Designing a minibinder against an MDMPI C-terminal domain-containing protein

The target is an MDMPI C-terminal domain-containing protein from Actinomycetes, possibly just one domain of it: MLNEAVVHGFDAANAADRPADLDADIAAALISNHLAMLTSPTWEMQRPASAHAIRGTGQTLQWLATDTADDAGAWFVEQRPDGATWQPTTQQADVTVTGPARSLLLTLTRRLPLTDREATDISVDGDTDLAQHWLDNTAHVSG

The starting minibinder has this sequence: HLEEKLRRLRYLVLLFFRLLEIYRRLAKIARENGSEKIKEAAKEVKKEARRAAEKVKELIIEILKENEGFDSEQEGMFYAIYDMVAFEEAFIA

The predicted pose of the binder on its target:
Amino acid sequence: MLNEAVVHGFDAANAADRPADLDADIAAALISNHLAMLTSPTWEMQRPASAHAIRGTGQTLQWLATDTADDAGAWFVEQRPDGATWQPTTQQADVTVTGPARSLLLTLTRRLPLTDREATDISVDGDTDLAQHWLDNTAHVSG
Amino acid sequence: HLEEKLRRLRYLVLLFFRLLEIYRRLAKIARENGSEKIKEAAKEVKKEARRAAEKVKELIIEILKENEGFDSEQEGMFYAIYDMVAFEEAFIA
């Protein structure tokens, strides 16, 4: 009977059918996978300088999408001494970066600048240098 | 038709990431428990994930070559998808 709960959860994911919805849904999934990879043991082994650079003493970063359905667009990151972590929640953070999911993804992959006024529909509240530090130490565009 | 290709791209991308999630879970269980059945299931899911990744990359190239009317944000999304799928595929290879 466990299969019924899984099937019901999966059916909700099949509702998207428009290019704009596709972009936001895909961007959000990519952001989640990006953070999962950056906080993984594999990342620590293969990119130790990056993994070390995103440790800290409890600094927090909130990434927040403005155009995703329901609660799919929240990523709360904490830079702990033993490694960075993330949760799919919205919390008060040392820096909050808000914008369309596509723009957040392009920013996180360094295809859009964080603070260039001409280039971005991203809003940054708080410790901008912390957000820039994260981007400077986590960029990877090809593998 | 472009619309059909975009719909297929969305499907393949979501399929790839779902297979990747399943693979990571099975691979972890297989390492912890040593089950040969789970190890074999992980290998099959890995093969399917790599097959999906190749189709995503091929379809993105096809879309970009056949269409020149995309703006920079649309192109950026195709490049981001390609790069992230290629990067994740390399991690499971």

Every structure and binding outcome here is computed, and none has been measured.

The first variant, V13->I, is predicted to stabilize the complex. Valine at this spot on the binder's first helix rests against the target's I26, and isoleucine keeps that contact with an extra carbon, which may fill the space better. The pose also shifts, bringing the binder's Y79 against the target's R111, so the benefit need not be local. This variant becomes the current lead.

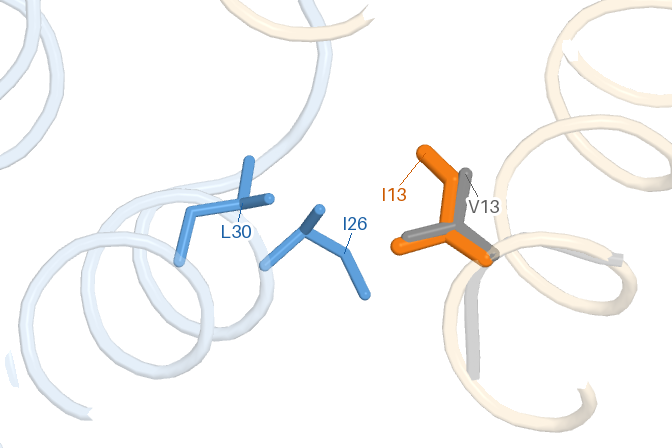
V13->I near the target's I26 and L30, with the old binder laid onto the new pose, the old side chain gray, the new one orange and target residues blue. Here and below, any dashes link polar atoms that lie close in one sampled model; the text counts only contacts that most of the models share.

E68->Q leaves the predicted stability about where it was. The mutation removes a negative charge from a binder loop, but neither side chain makes steady contact with the target. Although the pose shifts, the current lead stays.

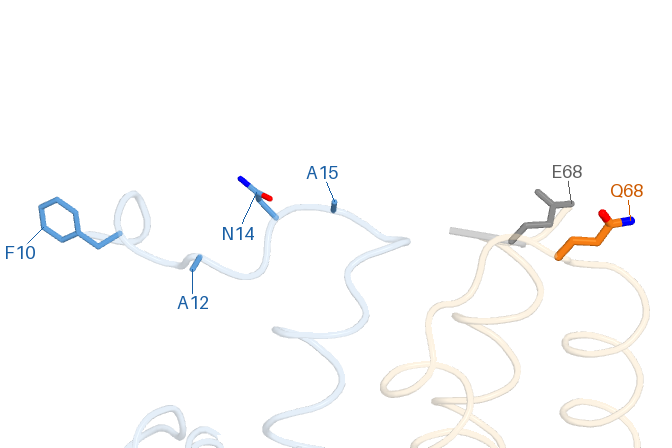
E68->Q, with the target's F10, A12, N14 and A15.

At the same position, E68->R also makes no appreciable difference to the prediction and is not kept. Arginine finds no steady partner on the target either. With negative, neutral and positive side chains faring alike, charge seems to matter little here.

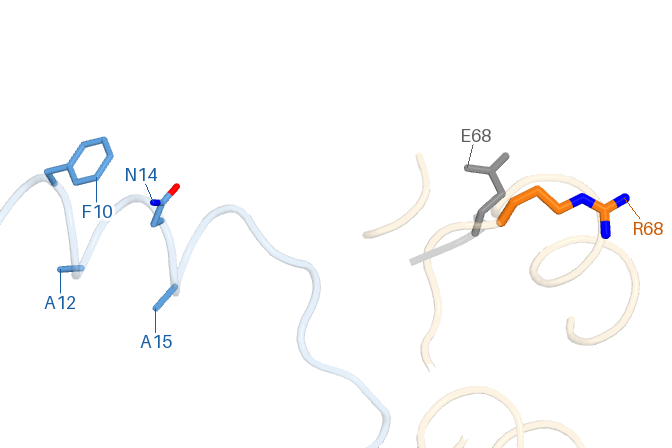
E68->R, with the target's F10, A12, N14 and A15.

The pair I60->M/I81->V is predicted to destabilize the complex and is dropped. Position 60, on the binder's second helix, has no steady target contact before or after. On the third helix, I81 lies against the target's L22 and L30, and valine still reaches both in a shifted pose. The shorter side chain may fill this hydrophobic patch less snugly, though methionine at 60 could also be disturbing the binder's own packing.

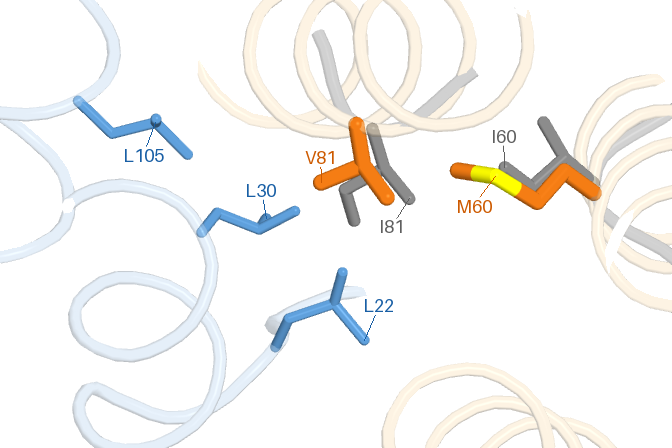
I60->M/I81->V with the target's L22, L30 and L105, the old binder laid onto the new pose.

With F70->L, the modelled complex is about as stable as before. The phenylalanine, in a binder loop, sits against the target's P19, whereas leucine only grazes the target's A20. Giving up the contact between ring and proline costs little, which suggests it is peripheral. The current lead keeps F70.

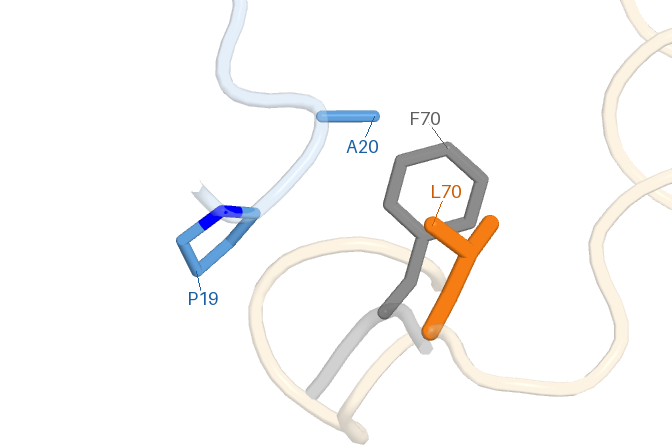
F70->L, with the target's P19 and A20.

Next comes G76->A/M84->L, which is predicted to stabilize the complex. Both positions are on the binder's third helix. G76 only brushes the target's L106 and R111, while alanine sets a methyl group against L106 and is generally better at holding a helix. L84 keeps methionine's contacts with the target's L30, H34 and T109 but no longer reaches L105. Either mutation could be responsible, and both go into the current lead.

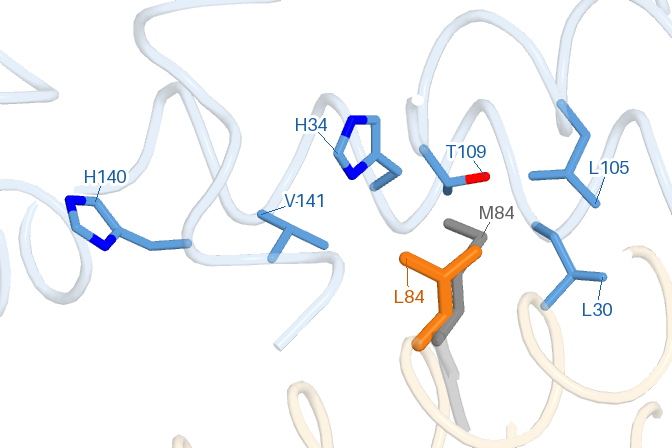
M84->L, with the target's L30, H34, L105, T109, H140 and V141.

F78->G/D83->Y is predicted to destabilize the complex severely, to the point that the binder has no reliable placement on the target. In the current lead, the binder's D83 forms a salt bridge with the target's R111, which neutral, bulky tyrosine cannot reproduce. F78 has no steady target contact, but a glycine there could loosen the third helix. The two effects cannot be separated, and the variant is discarded.

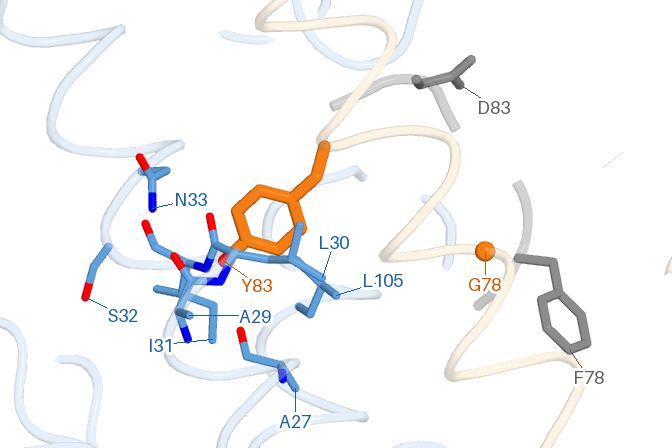
F78->G/D83->Y laid onto the earlier design's pose, with target residues including A27, L30, N33 and L105.

The prediction for R10->K/L20->A, both on the first helix, is a less stable complex. Lysine preserves R10's salt bridge with the target's D23 but loses its packing against the target's L22 and I26, and alanine gives up L20's faint contact with the target's N33. The binder's I13 also leaves I26. Elsewhere, the binder's E73 gains a salt bridge with the target's R102 and its M77 reaches L22, apparently without making up for the looser first helix. Neither mutation is kept.

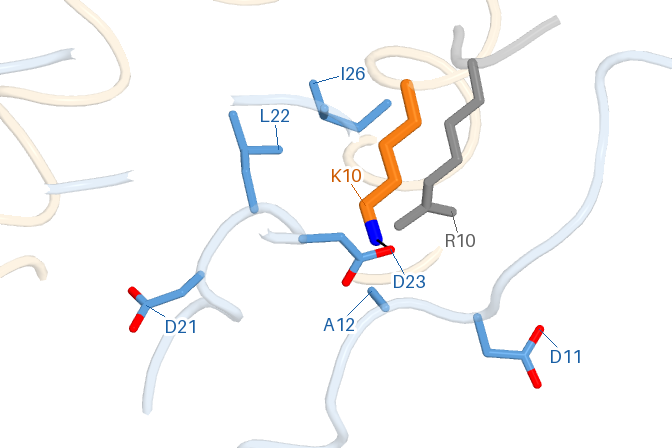
R10->K, with target residues including L22, D23 and I26.

L84->M/F87->I comes out roughly even in predicted stability, so the current lead stands. Methionine at 84 regains the target's L105, and isoleucine at 87 meets the target's M37 and H140 just as phenylalanine does. The binder's E73 bridges to the target's R102, while the binder's R10 slips off L22. Positions 84 and 87 seem to accept more than one hydrophobic shape, although opposing effects could be cancelling.

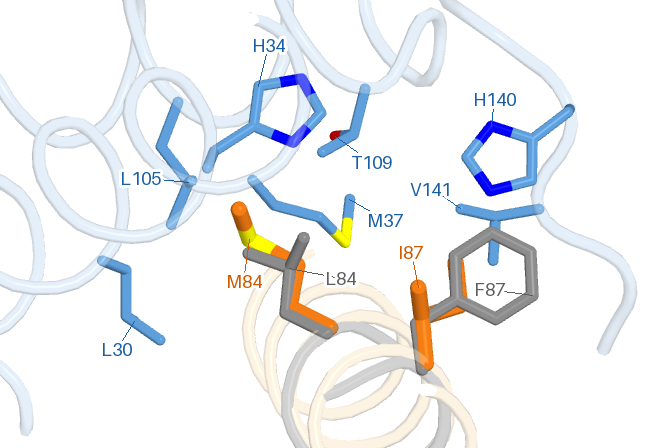
L84->M/F87->I with target residues including L30, M37, L105 and H140, the old binder laid onto the new pose.

Introducing M77->R/Y79->A on the third helix destabilizes the predicted complex. M77 nestles against the target's R102 and L105. Arginine trades L105 for L106 and forms a salt bridge with the target's D21, but it also puts a positive charge close to R102. Alanine at 79 retains only a trace of tyrosine's contact with the target's R111, and the binder's F87 loses the target's H140. Repulsion and lost packing plausibly outweigh the new bridge, and the pair is set aside.

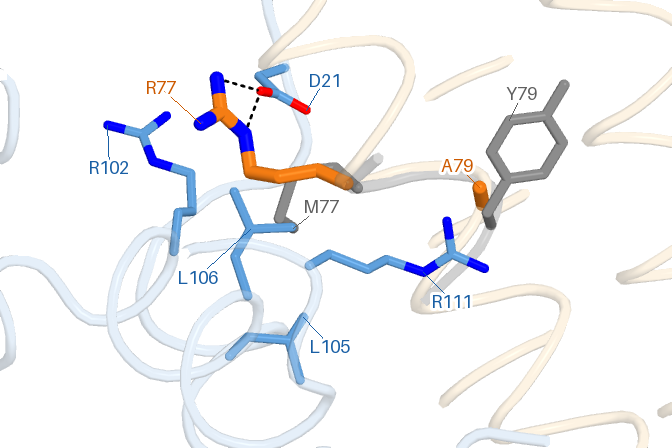
M77->R/Y79->A, with the target's D21, R102, L105, L106 and R111.

For R10->K/D83->W, the prediction is a drastic loss of stability, again with no dependable pose, and the current lead is retained. Tryptophan removes the acid that pairs with the target's R111. Since R10->K still allowed a pose when combined with L20->A, and both variants with an aromatic residue at 83 lose theirs, suspicion falls on the replacement of D83. That remains an inference, because D83 is not changed alone.

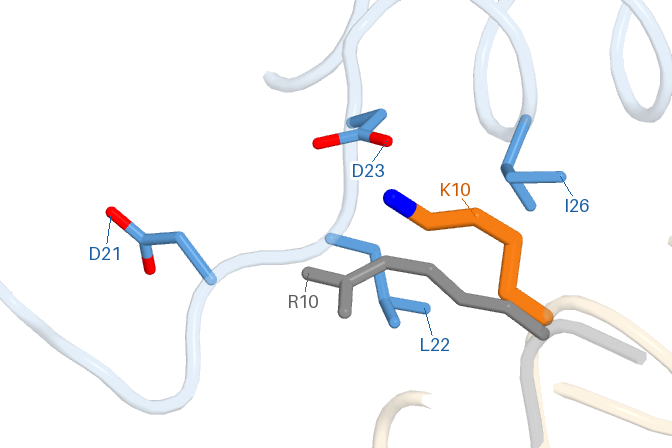
R10->K laid onto the earlier design's pose, with the target's D21, L22, D23 and I26.

Reversing a charge with R10->E has little effect on predicted stability and is not carried forward. The salt bridge to the target's D23 gives way to a hydrogen bond with that residue's backbone, while packing against the target's L22 and I26 survives. Lysine kept the bridge and lost the packing, so the packing may matter more than the charge, though the lysine variants carried other mutations too.

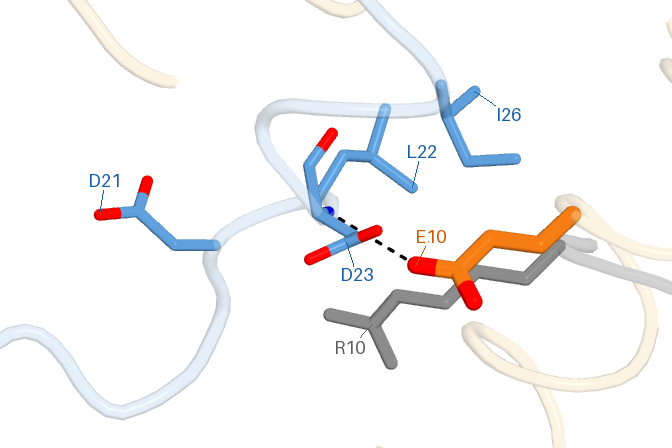
R10->E, with the target's D21, L22, D23 and I26.

F78->Y is predicted to stabilize the complex and joins the current lead. Phenylalanine has no steady target contact, but tyrosine lies against the target's L22, as the binder's L9 now does too. In exchange, the binder's R10 leaves L22, its I13 leaves the target's I26, and its R24 loses a hydrogen bond to the target's N33. The added hydroxyl has no evident hydrogen-bonding partner on the target, so the gain may come from rearranged packing around L22.

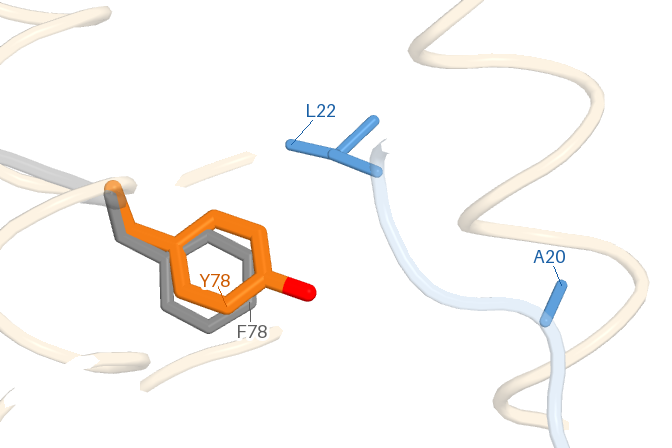
F78->Y, with the target's A20 and L22.

Under M77->I, the complex is predicted to be less stable. Isoleucine still touches the target's R102 and L105 but misses A27, and the binder's L9 comes away from the target's L22. Methionine's long, flexible, uncharged chain probably spans this site in a way that a shorter, branched one cannot. M77 stays.

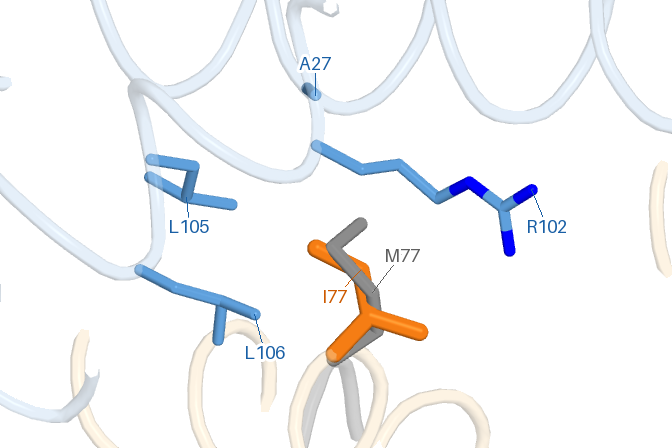
M77->I, with the target's A27, R102, L105 and L106.

Near the binder's C-terminus, F87->M/F91->L is predicted to stabilize the complex. Methionine at 87 keeps the target's W43 and exchanges H140 for M37. Leucine at 91 lets go of the target's R47 but holds on to M37, T42, W43 and Q46, along with a backbone hydrogen bond to Q46. Aliphatic side chains may settle around M37 and W43 more easily than rigid rings, though the share of each mutation is unknown. The current lead takes both.

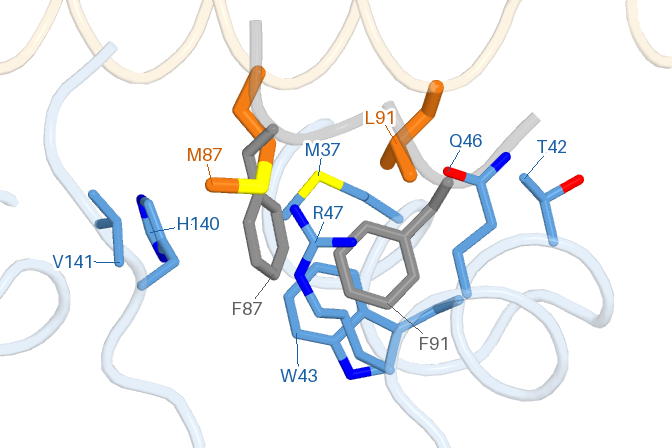
F87->M/F91->L, with target residues including M37, T42, W43, Q46 and H140.

Q74->N is predicted to destabilize the complex sharply and is not adopted. Glutamine, on the third helix, only skims the target's D21 and R102, and the shorter asparagine skims R102 alone. Farther away, the binder's L6 and L9 lose the target's D21 and L22, and the binder's E88 loses its hydrogen bond to the target's N33. The light contacts at 74 do not explain so large a drop, but the distant losses suggest the binder sits less well overall.

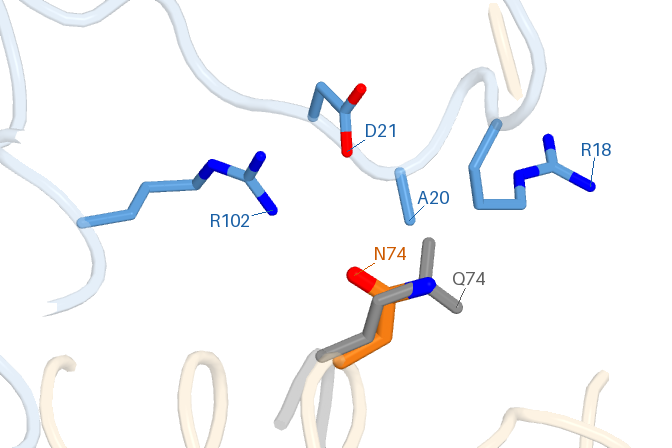
Q74->N with the target's R18, A20, D21 and R102, the old binder laid onto the new pose.

Combining Q74->N/M77->I also brings a large fall in predicted stability. Asparagine now hydrogen bonds to the target's R102, isoleucine swaps the target's A27 for L106, and the binder's I81 gains L22. Meanwhile the binder's L6 and A76 lose the target's D21 and L106, respectively. Each mutation was unfavorable alone, and the new contacts do not rescue them, so the current lead is unchanged.

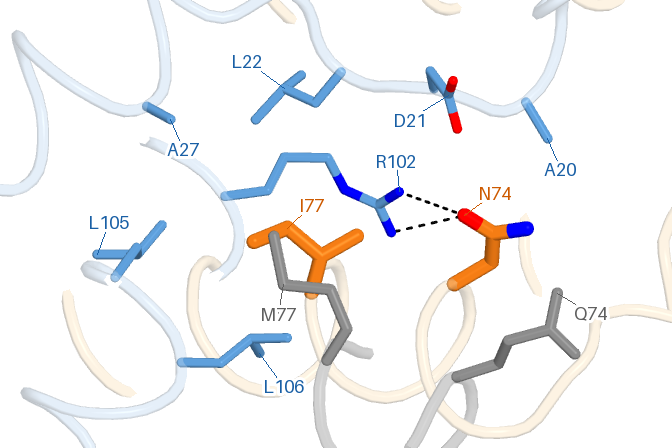
Q74->N/M77->I, with target residues including D21, A27, R102, L105 and L106.

The best design overall carries V13->I/G76->A/F78->Y/M84->L/F87->M/F91->L. It is predicted to form a far more stable complex than the starting design, with a confidently modelled interface, and its sequence is: HLEEKLRRLRYLILLFFRLLEIYRRLAKIARENGSEKIKEAAKEVKKEARRAAEKVKELIIEILKENEGFDSEQEAMYYAIYDLVAMEEALIA

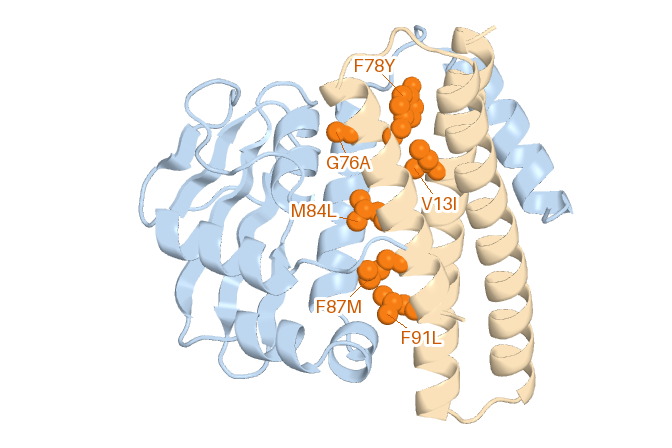
The whole final complex, with the target pale blue, the binder pale orange and the side chains that differ from the start as orange spheres.

For this target, the predictions favor a mostly hydrophobic face built from the binder's first and third helices. On the first, L6, L9, I13, L14 and F17 cover the target's surface from A20 to N33, especially L22 and I26, and isoleucine does better than valine at 13. Binder position 10 seems to need a side chain that packs against I26 more than it needs a positive charge.

On the third helix, the favored residues are a small alanine at 76 against the target's L106, a flexible methionine at 77 beside A27, R102 and L105, and tyrosine at 78. Medium-sized nonpolar side chains follow, with I81 and L84 against the target's L30, and M87 and L91 around its M37 and W43, though these and A76 were only tested in paired mutations. Among the binder's polar residues, D83 pairs with the target's R111, E88 hydrogen bonds to its N33, and Q74 is worth keeping despite its light contact.

The predictions argue against asparagine at 74 and isoleucine at 77 and, on the less direct evidence of paired mutations, against aromatic residues at 83, arginine at 77 and glycine at 78. The substitutions tried at loop positions 68 and 70 offer no predicted gain.